The target is the WGR domain from Pleurocapsales: MTTYNLHLWKSASWKKETRYYNCQLQQNLFGDWIIVRSWGAQSSKRGRTMEQVCDSYTSACSAFQGVAKRRIAREYQLVTKQEY

The starting binder is a nanobody, numbered sequentially rather than by an antibody scheme: QVQLQESGGGLVQAGGSLRLSCAASGSTDSIDAMGWYRQAPGKEREQVAGINSDGKTAYADSVKGRFTISRDNDTVYLQMNSLKPEDTAVYYCAALVIISPSGLIYETYWGQGTQVTVSS

The two are predicted to dock like this:
Amino acid sequence: MTTYNLHLWKSASWKKETRYYNCQLQQNLFGDWIIVRSWGAQSSKRGRTMEQVCDSYTSACSAFQGVAKRRIAREYQLVTKQEY
Amino acid sequence: QVQLQESGGGLVQAGGSLRLSCAASGSTDSIDAMGWYRQAPGKEREQVAGINSDGKTAYADSVKGRFTISRDNDTVYLQMNSLKPEDTAVYYCAALVIISPSGLIYETYWGQGTQVTVSS
């Protein structure tokens, strides 16, 4: 049994014009902290998904914050943000 | 580039079984891990089973003891037993391809999805 610390998971979604960007901080089934990013055109099913395995919760938080900072700098508009 | 093709979905009565298959083609030597995800209407996609390159498996708690993932070369299977209505979802095969020299960043390739419907 992998112990999930759901109260530490985070997610955020942004959009800009016709584009979307999602980022999730969560644990995979093996218990690793991961950052899952997906992006593309809102009207398309051909977006990309990338997963980064982080060596700690702290490094995952840093990566999540970096994604958010970059979206703001690129003038994306926050759509949703979920922190447990 | 990796292409994934799922099969084996369908309608089944609660308590029944289904076996999903997913065949990978293309640049399959670059695949590190494979897995199964599912998405029910109104819910986020969740991973239900995974199998790493070294053969280790992991399962979501909601399916442990009922689902078994296995891999034969570039084909991954999901044996689903003791199915419940709560298992109703579109099931997606995923392949994780290492895209960084450190092996810490993956691109995820998805199949088209196969519907599993479990009636009570």

The site has two parts. The binder's CDR3 runs alongside the target strand from R48 to V53, pairing backbone to backbone as in a β-sheet. Its CDR2 and framework residue Q47 meet a target loop carrying the hydrophobic L29 and F30. All structures and outcomes here are computed predictions, and none has been tested experimentally.

## Mutant 1: N52D

The predicted affinity goes down with N52D. In CDR2, N52 rests against the target's F30, whereas D52 makes no lasting contact, and the binder's K56 meets the ring instead. A carboxylate is probably a poorer neighbour for that ring than a neutral amide.

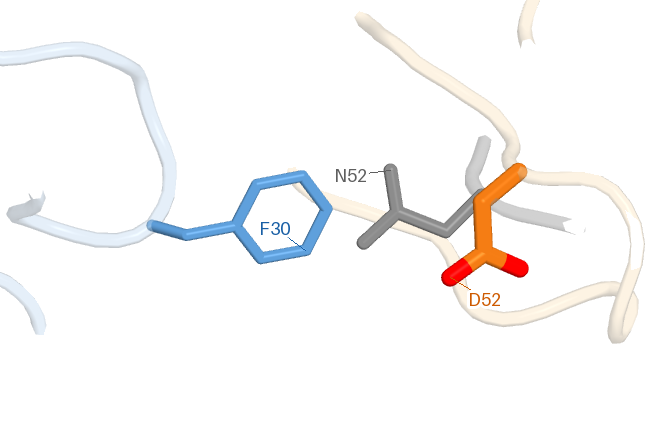
N52D beside target F30, with the old side chain gray, the new one orange and the target blue. These views use one predicted model apiece and draw its polar contacts as dashes; a bond that most other predictions lack is treated as absent in the text.

## Mutant 2: T108S

What T108S does to predicted binding is weaken it sharply. T108 in CDR3 shares a backbone hydrogen bond with target T49 and also leans against it. Serine lacks threonine's methyl group, so lost packing may be responsible, but the mutant cannot be placed reliably enough to tell.

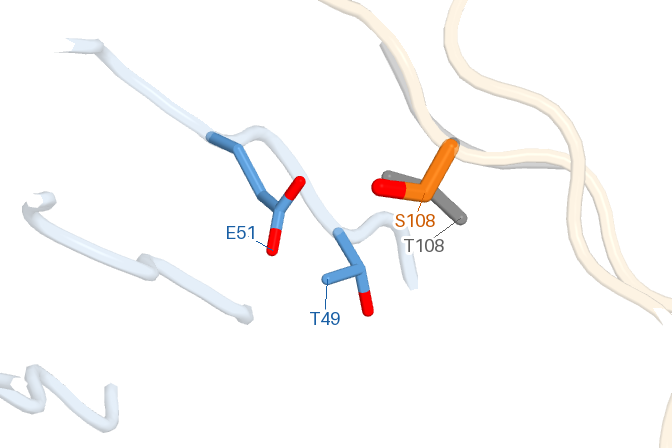
T108S with target T49 and E51.

## Mutant 3: N52Y and I99N

With N52Y and I99N included, the binder is expected to fall far short of the parent sequence. N52 sits against target F30 and I99, in CDR3, against target M50. The mutant has no dependable binding geometry. Extra bulk at the loop or a polar group beside methionine could each be the cause.

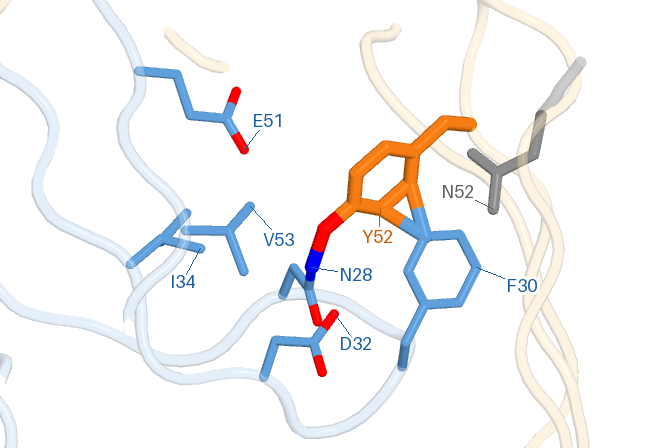
N52Y among target N28, F30, D32, I34, E51 and V53.

## Mutant 4: L96F and E107Q

Relative to the parent sequence, L96F with E107Q makes the modelled interaction much weaker. CDR3 position 96 only grazes target E51 with either side chain. At 107, a salt bridge to target R48 gives way to hydrogen bonds with R48 and the T49 backbone. The lost charge is the likelier culprit, though this pair cannot establish that.

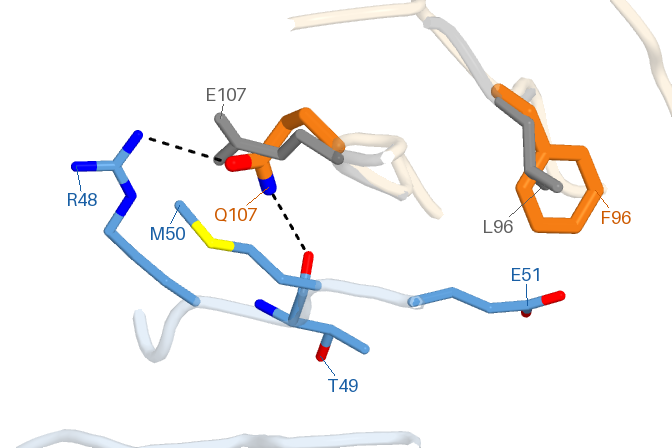
E107Q and L96F along target R48 to E51.

## Mutant 5: N52D and Y59K

The model says N52D with Y59K greatly weakens the interface. In the parent's CDR2, N52 contacts target F30 and Y59 just brushes target L29. The mutant finds no convincing placement, perhaps because two new charges suit this hydrophobic loop poorly.

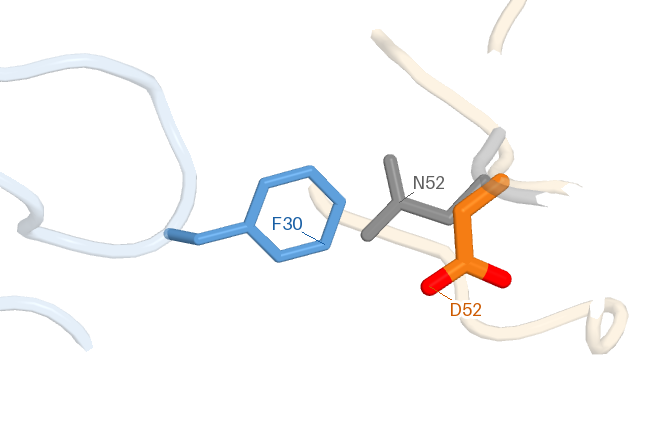
N52D next to target F30.

## Mutant 6: A33I

The affinity prediction for A33I comes back up. A33 in CDR1 has no stable contact, but the longer isoleucine reaches target F30, plausibly burying more of the ring. The binder's K56 also replaces N52 against F30, while Q47 gains contact with target N28 and a hydrogen bond to the L29 backbone. A33I joins the parent sequence.

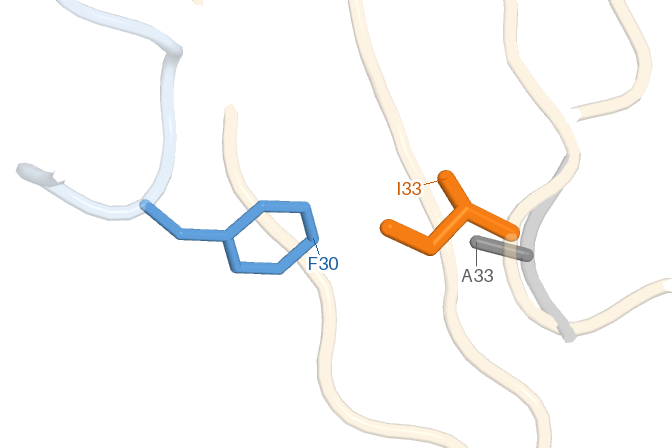
A33I with target F30.

## Mutant 7: Y106G

The effect of Y106G on computed binding is to weaken it severely. This CDR3 position keeps its backbone hydrogen bond to target E51, but the binder's L104 loses its packing against V53, and Q47 against N28. New contacts from L96 to target E51 and E107 to target M50 do not compensate. Glycine may leave the paired strand too flexible.

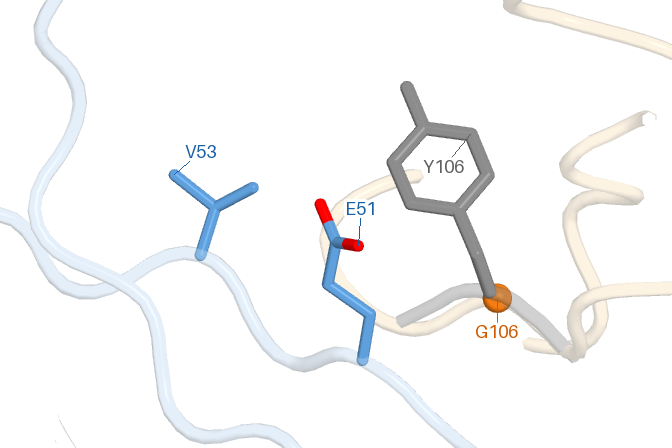
Y106G with target E51 and V53.

## Mutant 8: T108I

As long as T108I is included, the binder is predicted to outbind the parent sequence. Isoleucine preserves the backbone hydrogen bond and packing with target T49, and adds contact with E51. Like threonine it is β-branched, which suits a strand, and its larger nonpolar surface probably covers the target better. The swap is carried forward alongside A33I.

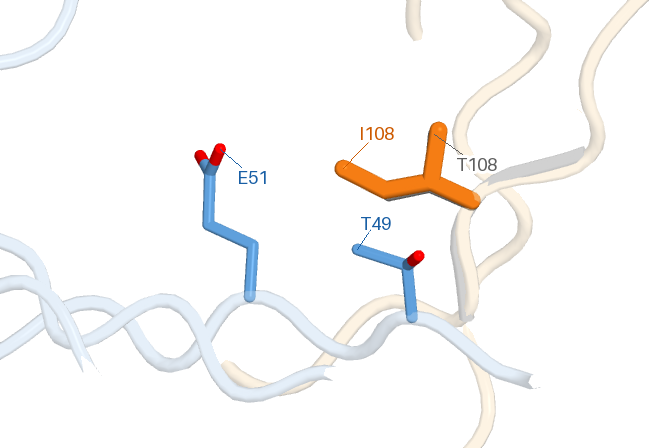
T108I with target T49 and E51.

## Mutant 9: E107Q

Compared with the new parent sequence, E107Q makes the predicted interaction far weaker. The salt bridge to target R48 disappears, and Q107 finds no steady partner. The binder shifts, and I108 loses touch with target E51. Since glutamine is nearly the same size as glutamate, this single swap points to the charge as an anchor.

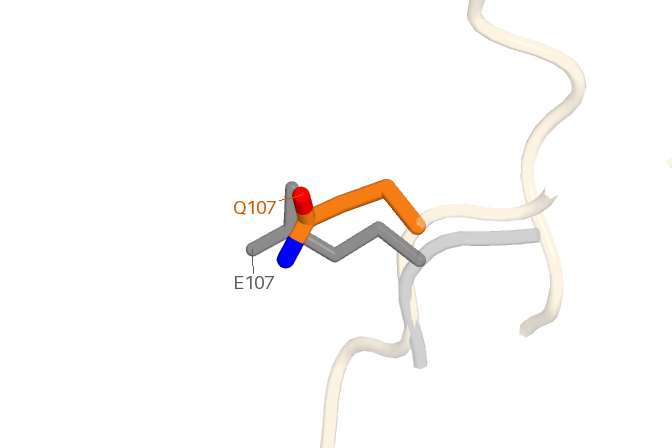
E107Q, with the old binder laid onto the new pose and no target residue near enough to draw.

## Mutant 10: A58Y and Y106D

According to the model, A58Y with Y106D badly weakens the interface. A58 in CDR2 nestles against target L29 and F30, while Y106 pairs with the backbone of target E51. No trustworthy arrangement emerges for the mutant. Tyrosine might crowd the loop, aspartate might repel E51, or both.

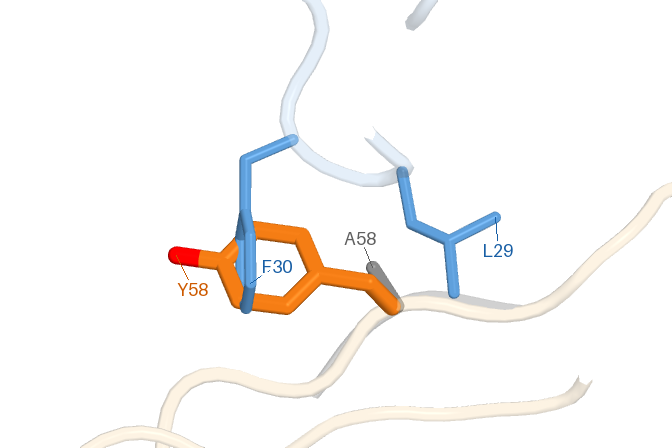
A58Y laid onto the earlier design's pose, with target L29 and F30.

## Mutant 11: L104T and Y106I

For L104T with Y106I, the computed affinity is far down. Both CDR3 positions keep their backbone hydrogen bonds, but T104 gives up leucine's packing against target V53. I106 now contacts target E51, while I108 stops doing so. Backbone pairing alone appears insufficient without suitable side chains around it.

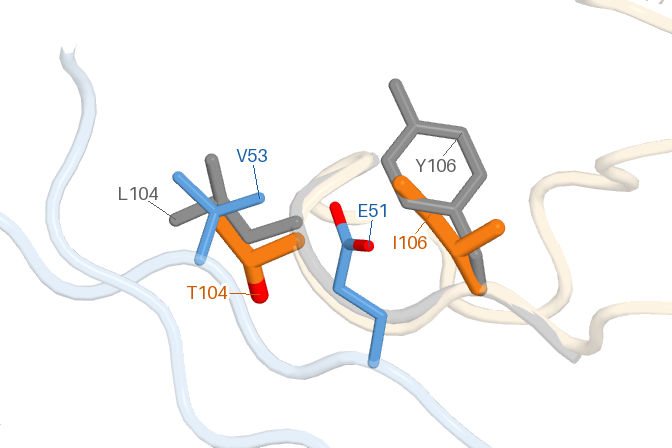
Y106I and L104T with target E51 and V53.

## Mutant 12: I33L

What I33L does to modelled binding is weaken it greatly. In the current parent sequence I33 only skims target F30, and leucine actually sits more fully against the ring, so the contacts do not explain the loss.

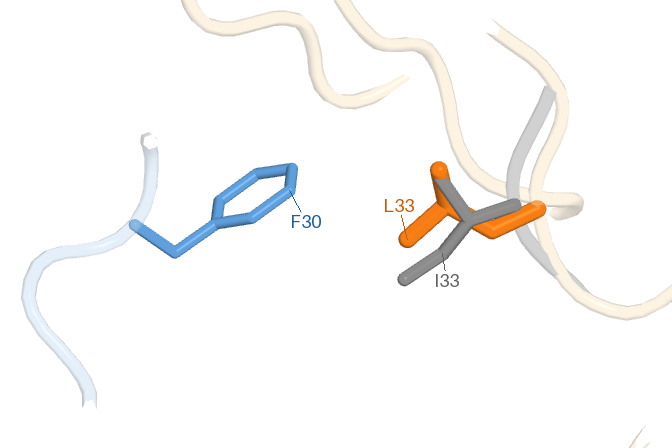
I33L with target F30.

## Mutant 13: A58V

With A58V in place, the binder is expected to underperform the parent sequence by a wide margin. Valine still touches target L29 and F30, but the binder moves and Q47 loses a hydrogen bond to the backbone of target Q27. There seems to be little room for two extra methyl groups.

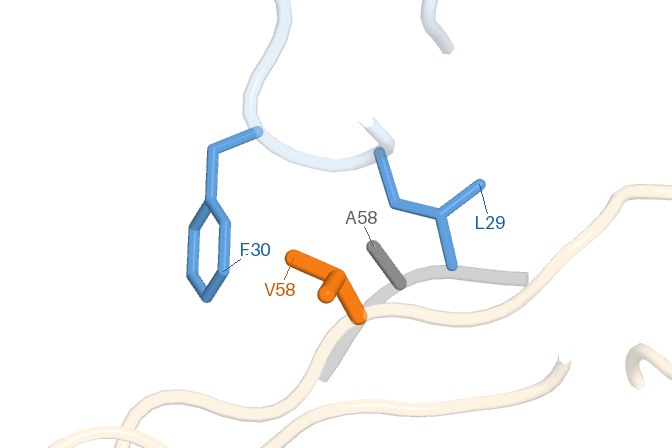
A58V with target L29 and F30.

## Mutant 14: A58M

Relative to the parent sequence, A58M makes the computed interaction much weaker. Alanine fits against target L29 and F30, whereas the methionine mutant cannot be positioned with any certainty. As with valine, size probably outweighs the appeal of a hydrophobic match.

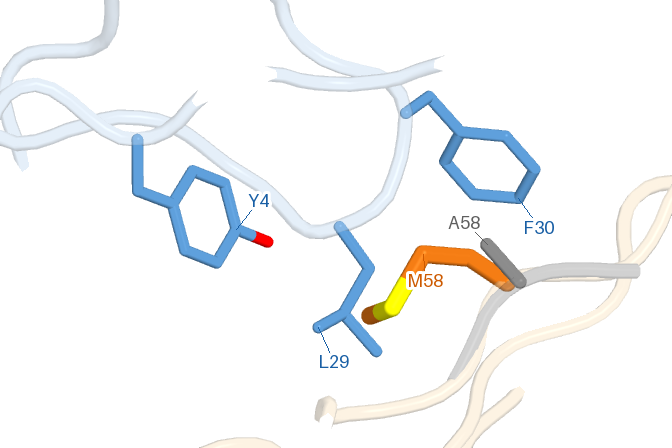
A58M laid onto the earlier design's pose, with target Y4, L29 and F30.

## Mutant 15: K56R and L96D

The model says K56R with L96D weakens the interface considerably. Arginine lies against target F30 as lysine does, but D96 brings a negative charge close to target E51. The binder's Q47 also loses its contacts with Q27 and N28. Repulsion is a reasonable explanation, although K56R may contribute.

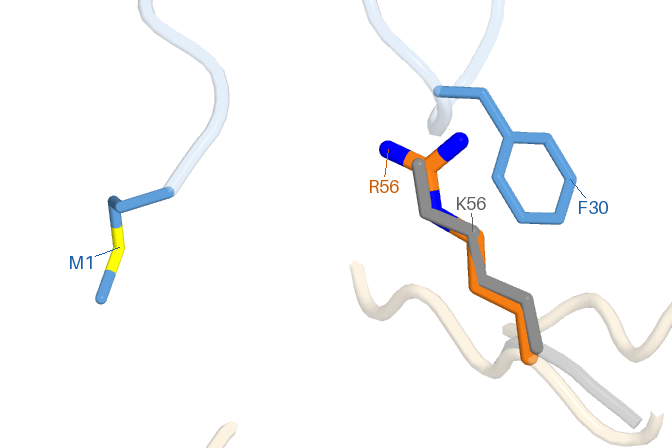
K56R with target M1 and F30.

## Mutant 16: I108S

Predicted affinity drops steeply with I108S. Serine retains the backbone bond and contact with target T49 but no longer reaches E51. Hydrogen bonds from the binder's W110 to T49 and from Q47 to the Q27 backbone go too. Serine again looks too small or too polar here.

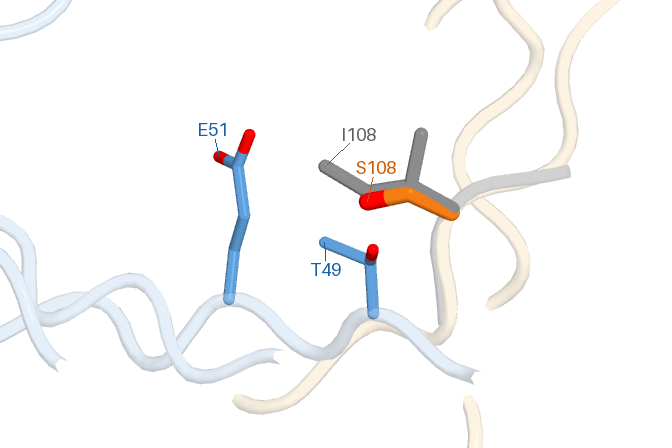
I108S with target T49 and E51.

## Mutant 17: A58G and I105L

What A58G and I105L do to predicted binding is strengthen it. G58 only lightly touches target L29 and F30, and L105 in CDR3 lies against target Q52 just as isoleucine does. Glycine may relieve crowding at the loop, or leucine may fit the strand better, but neither swap is tested alone. Both enter the parent sequence.

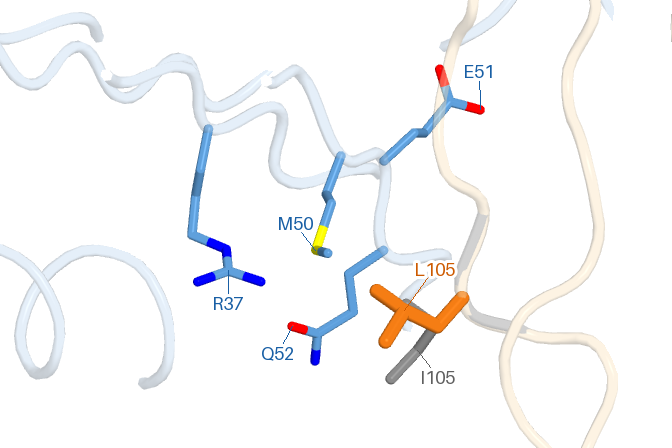
I105L with target R37, M50, E51 and Q52.

## Mutant 18: I51L and I108L

With I51L and I108L included, the binder is predicted to trail far behind the parent sequence. CDR2 position 51 hardly meets target F30 either way. L108 keeps its interactions with target T49 and adds M50, while Q47 loses its hydrogen bond to the L29 backbone. Both swaps remove β-branching, which could matter more than the added contact.

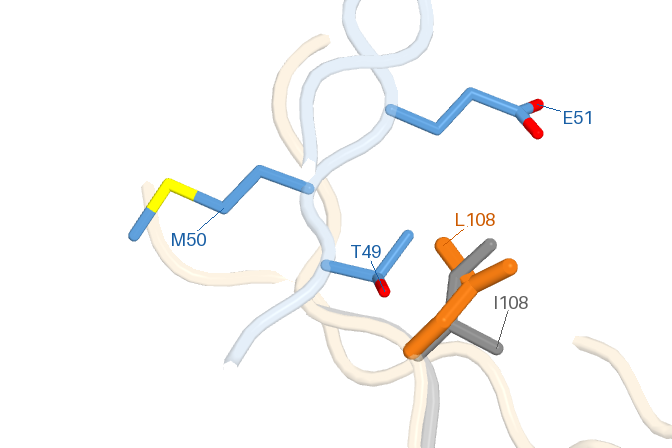
I108L with target T49, M50 and E51.

## Mutant 19: K56M and T57I

Against the parent sequence, K56M with T57I makes the modelled interaction far weaker. In CDR2, K56 rests on target F30 and T57 has only glancing contact with it. The mutant yields no reliable complex, so the cause is unclear.

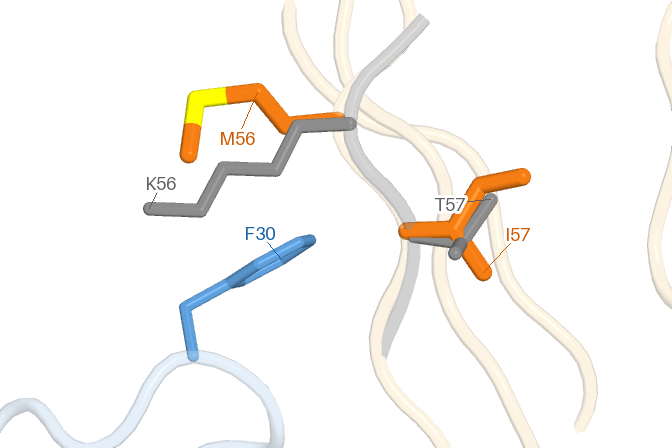
K56M and T57I laid onto the earlier design's pose, with target F30.

## The final design and what the target favors

The best design is mutant 17, with this sequence: QVQLQESGGGLVQAGGSLRLSCAASGSTDSIDIMGWYRQAPGKEREQVAGINSDGKTGYADSVKGRFTISRDNDTVYLQMNSLKPEDTAVYYCAALVIISPSGLLYEIYWGQGTQVTVSS

It carries A33I, A58G, I105L and T108I. Its interface is modelled with confidence, and it is predicted to bind far better than the starting nanobody.

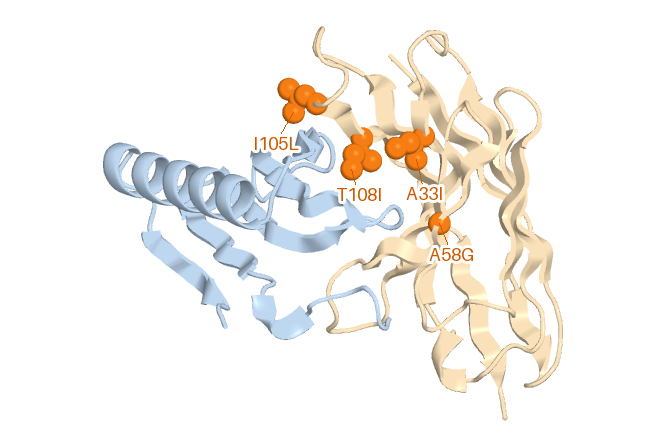
The final complex, with the target pale blue, the binder pale orange and side chains that differ from the start as orange spheres.

Along the target strand, the predictions favor a CDR3 whose positions 104, 106 and 108 pair with the backbones of V53, E51 and T49. They favor a negative charge at 107 facing target R48, and isoleucine over threonine or serine at 108. Sizeable nonpolar or aromatic side chains complete the fit: I99 on target M50, L105 on Q52, and L104 and Y106 on V53.

At the target's L29 and F30 loop, shape seems to count for more than added hydrophobicity. The preferred binder has I33 and K56 against F30 and very little bulk at 58, where glycine does best in combination with L105. Its framework contributes hydrogen bonds as well, from Q47 to the target backbone at Q27 and L29, from E44 to Q24, and from W110 to T49.

The predictions argue against neutralizing E107, and against glycine at 106, serine at 108, leucine at 33, aspartate at 52 and the residues larger than alanine tried at 58. A negative charge near target E51 also looks worth avoiding, though that evidence comes only from paired swaps.